Designing a minibinder against dCTP deaminase

The target is dCTP deaminase from Planctomycetota.

Target sequence: MSVLSKKPLWDRIHRADDPLAISPLLDPSQVQAASIDVRIGHQFIILQRAAVSHIDPSEASLLSKSLYRTQQKVRVQTKQPFVIHPRQLVLAATLEYISMPRDLAAMVEGRSSWGRLGLIIATACSVAPGFKGCITLELVNDGEVPIVLRPGMRIAQLVFFDADKEADYRDATAKASGGNKYDCPTGPEFSKIHGDQETAFWS

Starting binder sequence: SDFRVEYIEVDDYVSAYIQRIKGDVFNATFYDEKSDAIGLIRVNVKNVPEIDADALTEDELYREIALVVGKEFKRLVAANQ

Predicted structure:
């Protein structure tokens, strides 16, 4: 299977059955030759290392409590800048709410224009078939100069490809069922590594 | 031809981006008072009896979608709590 180009991308956006939804799509030029540009949203999470000496993913209850103490949520209004400083790790989310059809997957890719300024998009996660929500982005300023981000700027791009139709999603089994939609992330989310299922390896 | 997205404040607690996708089909993305996206609904306005699309101007249609679909969305959110 191959990466979807511009015409297939528009066809998926426009089709009636199980469409690719990216909303808001503020400019048609976001749909590129082999990708769709996505914009940075309004919510940011700053990680404050000074509050803890280390992070231990194997201690699920303590990890959850430690993470609350290490994060600071910042909301930026439409006209306000957010400044990311050298060596700062910041979590953000796409402005766009994304609804993936069950037969597509995507990868998050950085944009070279930001990379040339020293802004690294450290996100390496695939976007699964049937995903609904905003995509969490991990941003690092690897440069020497503070970088201004404003909500709505194009920050990353999504590369789409066909997935086998084995996507298993809870359907709308509950009445008035927005249940699955409300479990989807709507802003940046901190790590859930403590929720990984493990066999008895660590015991 | 015109690529149109409208941002509409439904009330003090909910706002929306409304965007025509094709023909009578729209995406509506709803945000809470903190500007967090809370959901996306794809709607064909011909399937929404509360909206008389033929009687509305383009500006009125976008606002009516935000209001009517937003009211239903808020009802669905409340029912799941």

All structures and binding outcomes here are predicted by a model rather than measured.

Q: What does K22L/E33D do to the starting binder, the initial parent sequence?

A: Predicted affinity falls sharply. Binder K22, on strand 2, rests against target H14, while loop residue E33 has no stable contact. The mutant cannot be placed reliably, and neither mutation can be blamed individually.

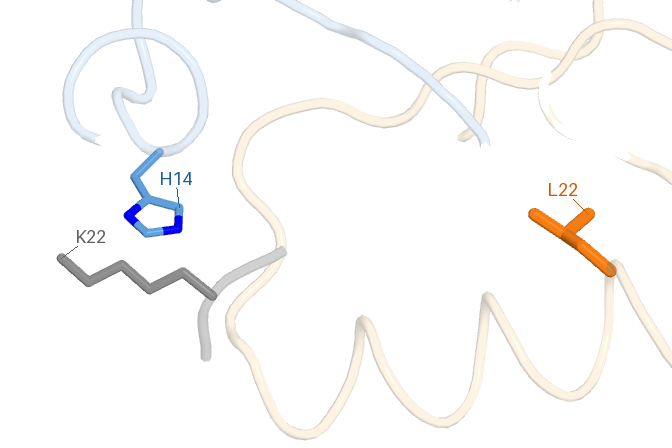
K22L overlaid on the parent pose near target H14, with the old side chain gray, the new one orange and target residues blue. Here and below, any dashes link polar atoms that lie close in one sampled model; the text counts only contacts that most of the models share.

Q: How does E9K, on binder strand 1, fare?

A: Computed binding holds steady. Neither side chain keeps contact with the target, which probably explains why reversing the charge matters so little.

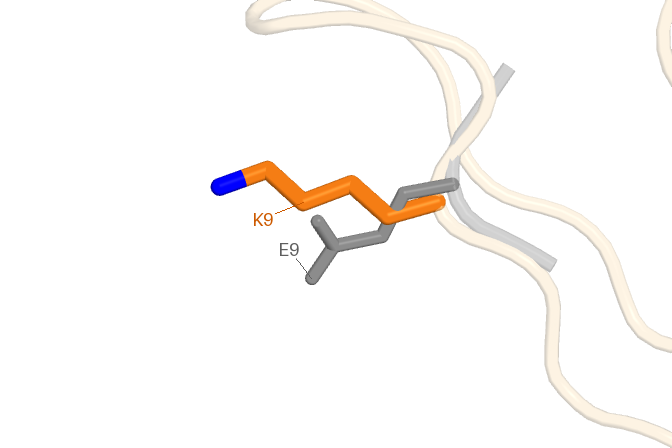
E9K, with no target residue close enough to draw.

Q: What follows from Q19I on binder strand 2?

A: Computed binding goes down. Glutamine touches target L25 and hydrogen-bonds to its backbone; isoleucine still touches it but cannot form that bond, a plausible cause. The binder also shifts, losing contacts with target I13 and A21 while gaining one with R75 and a salt bridge to K73.

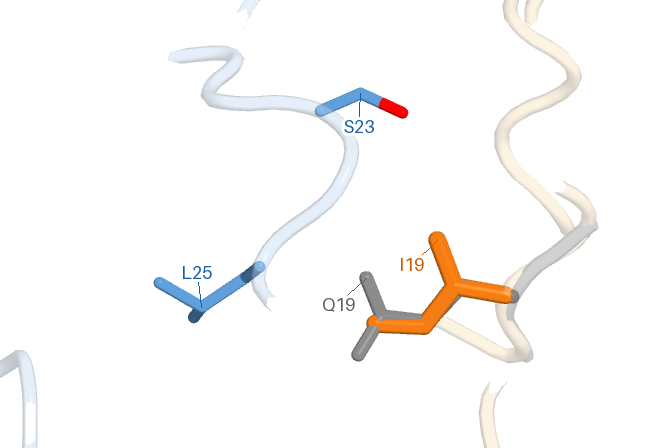
Q19I near target S23 and L25, with the parent overlaid on the new pose.

Q: What happens with K22T in the binder?

A: Predicted affinity is about the same. The pose moves and the shorter threonine only grazes target H14, suggesting that the lysine's contact is dispensable.

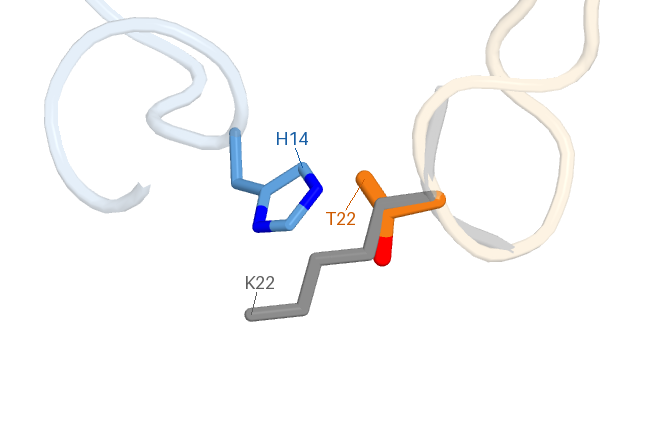
K22T near target H14, with the parent overlaid on the new pose.

Q: How does V77A, in the binder's helix, compare?

A: The predicted effect is neutral. Neither valine nor alanine engages the target consistently, so trimming the side chain appears to cost the interface nothing.

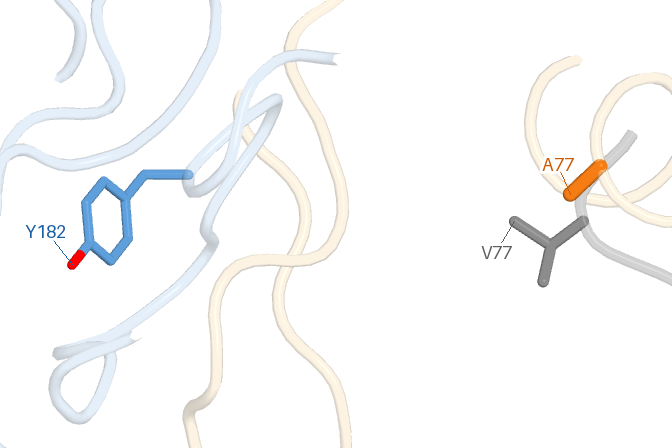
V77A with target Y182.

Q: What does L40E on binder strand 4 do?

A: Computed binding goes down steeply. Leucine nestles against target A21, S23 and Y97, whereas the mutant has no dependable pose. This patch probably prefers a nonpolar partner, and burying a charge there would be costly.

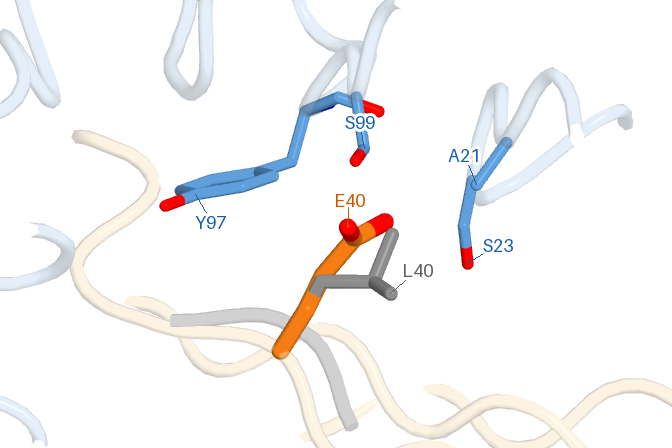
L40E overlaid on the parent pose near target A21, S23, Y97 and S99.

Q: And Y17F, on binder strand 2?

A: Predicted affinity hardly moves. Tyrosine lies against target P24 and L26; phenylalanine keeps only P24. Binder F3 and V5 also lose target L26, and F3 loses target D27. Neither the hydroxyl nor those contacts seem essential here, but the mutation is not kept.

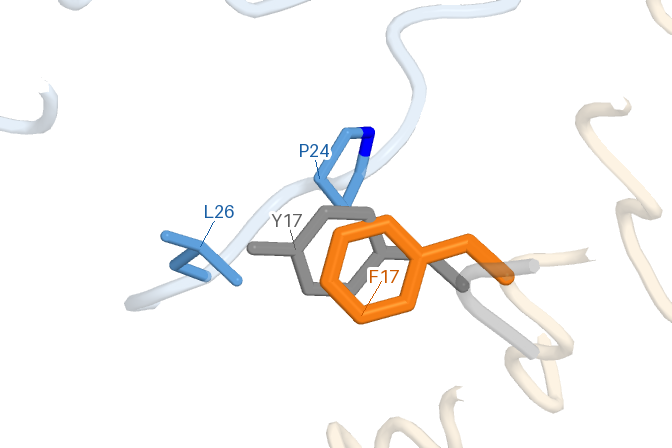
Y17F with target P24 and L26.

Q: What is the effect of F3I/V5T on binder strand 1?

A: The predicted effect is strongly negative. F3 covers target L25 through P28; isoleucine, in a shifted pose, gives up target L26 and D27 and reaches W10. Threonine loses valine's contact with L26, while binder A37 settles against target Y97. Reduced nonpolar coverage of the L26 loop may be responsible, though the two mutations cannot be separated.

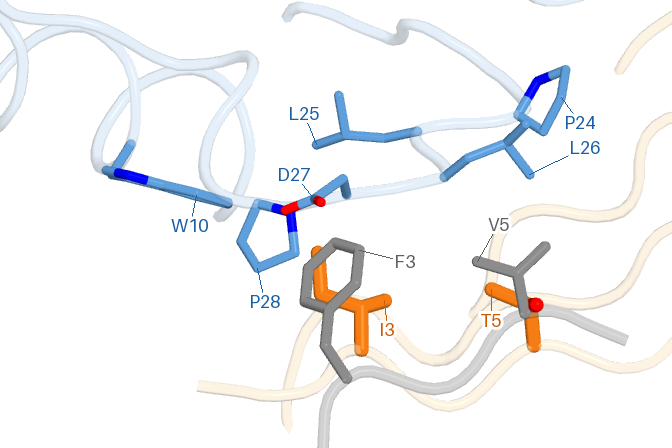
F3I/V5T with target W10 and P24 through P28.

Q: How does A37Y on binder strand 4 turn out?

A: Predicted affinity falls. Alanine only brushes target Y97, C134 and T186. Tyrosine presses against Y97 and T186, but the binder moves and its L40 loses target A21. The bulky ring may gain its contacts at the expense of the surrounding fit.

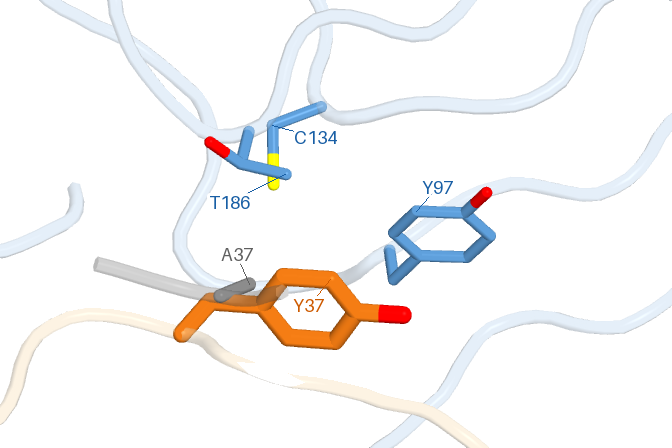
A37Y with target Y97, C134 and T186.

Q: What about L40A in the binder?

A: Computed binding goes down, though less than with glutamate. Alanine retains target Y97 but no longer reaches A21 or S23. It is nonpolar, but apparently too small to fill leucine's place.

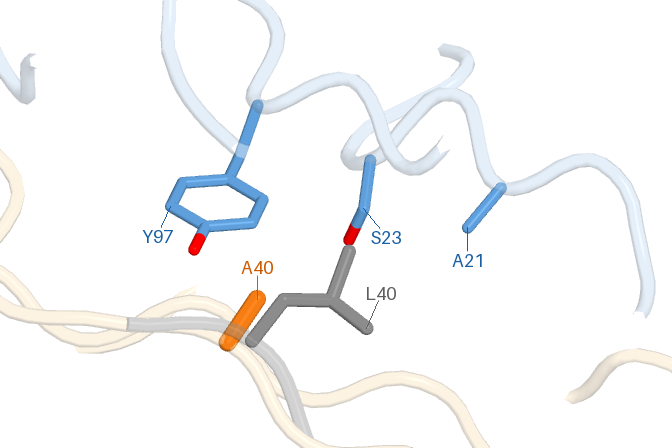
L40A with target A21, S23 and Y97.

Q: What does the binder mutant F3L/K34Y show?

A: Predicted affinity rises, and this mutant becomes the parent sequence. In a shifted pose, L3 keeps target P28 and exchanges L25, L26 and D27 for W10. In a binder loop, K34 scarcely reaches target R75, whereas Y34 hydrogen-bonds to it through its own backbone. Binder T29 also meets target Y97. Either mutation, or both, could account for the gain.

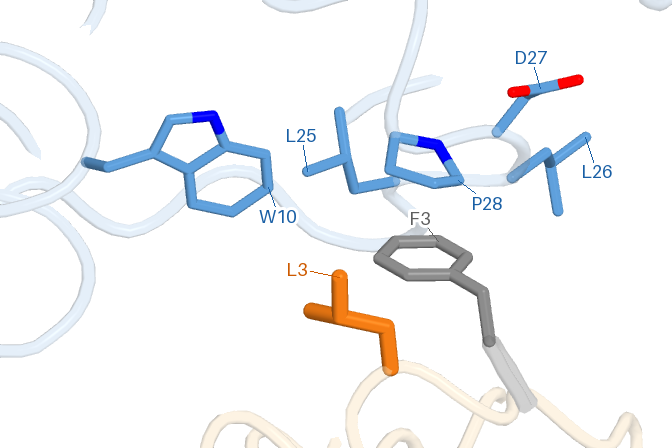
F3L with target W10 and L25 through P28.

Q: How does T29S on binder strand 3 compare with this parent?

A: The predicted effect is positive, so T29S joins the parent sequence. Serine preserves the hydrogen bond to target S23 and sits against that residue instead of Y97. The binder shifts: its Y34 loses the bond to target R75, but its Y31 meets R75 and its I38 meets target Y97 and C134. Removing a methyl group may let the sheet settle more snugly.

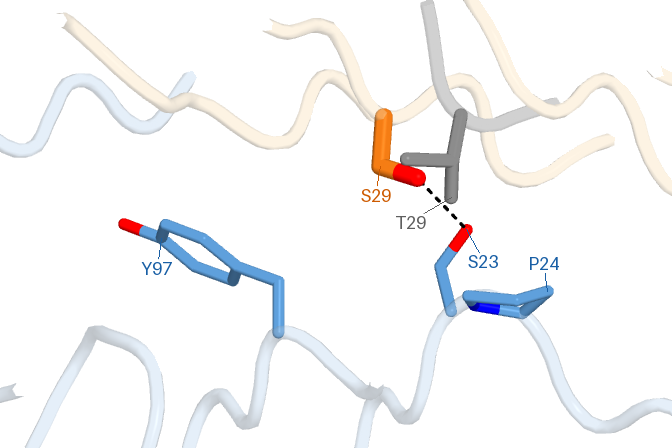
T29S with target S23, P24 and Y97.

Q: What comes of N44Y on binder strand 4?

A: Predicted affinity falls a long way. Asparagine has no lasting target contact, yet the model finds no convincing placement for the tyrosine mutant. The contacts do not explain this loss.

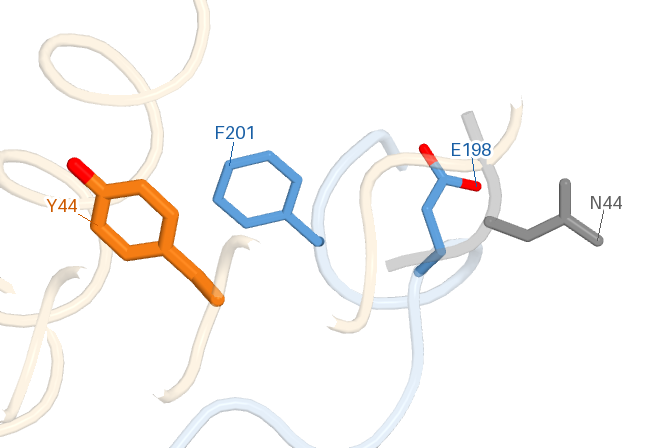
N44Y overlaid on the parent pose near target E198 and F201.

Q: How does N47S, in a binder loop, fare?

A: Computed binding stays level, and the parent sequence is retained. The pose shifts and serine loses asparagine's glancing contact with target W202, which seems to contribute little.

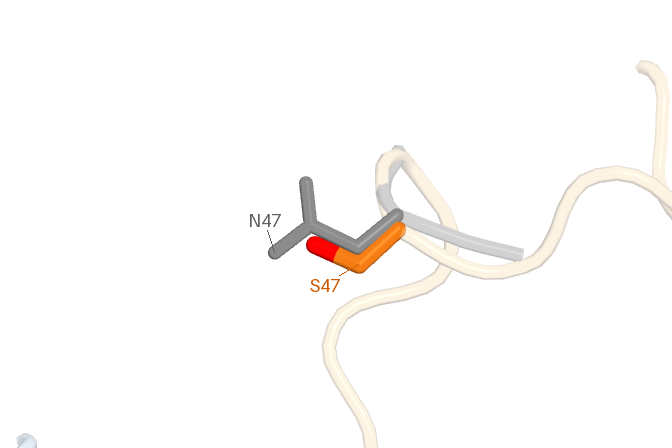
N47S, with the parent overlaid on the new pose and no target residue close enough to draw.

Q: What does N27D on binder strand 3 do?

A: Computed binding goes up, and N27D enters the parent sequence. Both side chains only skim target A21, I22 and S23, so local contacts do not explain why the negative charge helps. The benefit may be indirect: a shift brings binder Y17 onto target L26 and binder I41 onto target Y182.

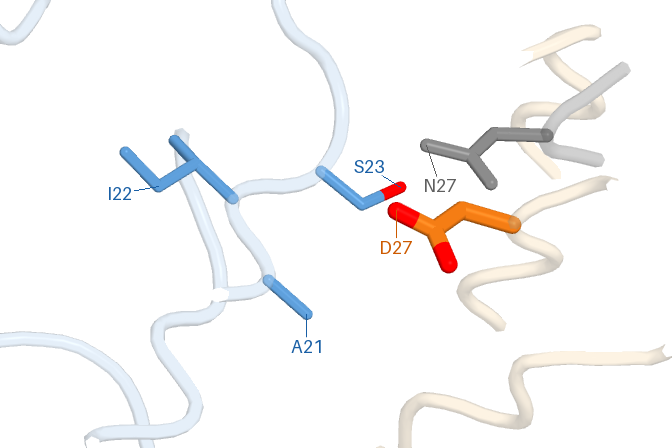
N27D with target A21, I22 and S23.

Q: What happens with L40T in the binder?

A: The predicted effect is severely negative. Leucine still lies against target A21, S23 and Y97 in the parent, but the mutant's placement is uncertain. Threonine is shorter, polar and branched near the backbone, and its result fits a preference here for a sizeable nonpolar side chain.

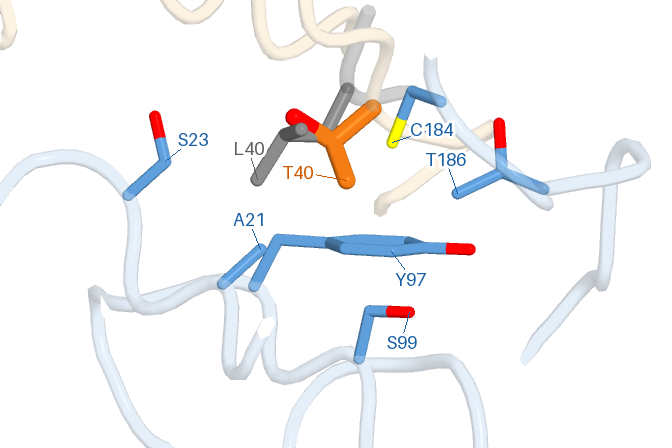
L40T with target A21, S23, Y97, S99, C184 and T186.

The best design carries F3L/N27D/T29S/K34Y. Its predicted binding is far better than the starting binder's, and its interface is modelled with confidence.

Final binder sequence: SDLRVEYIEVDDYVSAYIQRIKGDVFDASFYDEYSDAIGLIRVNVKNVPEIDADALTEDELYREIALVVGKEFKRLVAANQ

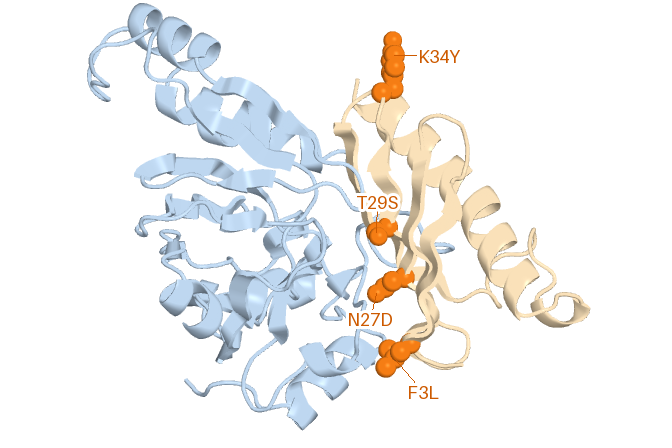
The final complex, with the target pale blue, the binder pale orange and side chains that differ from the start as orange spheres.

Against this target, the predictions favor a binder sheet that combines nonpolar contacts with well-placed hydrogen bonds. The clearest preference is leucine at binder position 40, facing target A21, S23 and Y97. They also favor glutamine at 19, bonding to the backbone of target L25, a small serine at 29, bonding to target S23, and aspartate at 27. Leucine at 3, against target W10 and P28, and tyrosine at 34 are supported only as a pair. Position 17 accepts tyrosine or phenylalanine beside target P24.

The final model has further contacts whose importance is untested. Binder I38 lies against target Y97, C134 and E189, and binder I41 and V43 against target Y182. Binder Y31 hydrogen-bonds to target Q43, and binder R42 to the backbones of target I13 and D183. Acidic binder residues D36 and E50 pair with target K73 and K181.

The predictions argue against charged, polar or very small side chains at binder position 40, isoleucine at 19, bulky tyrosine at 37 or 44, and the combinations F3I/V5T and K22L/E33D.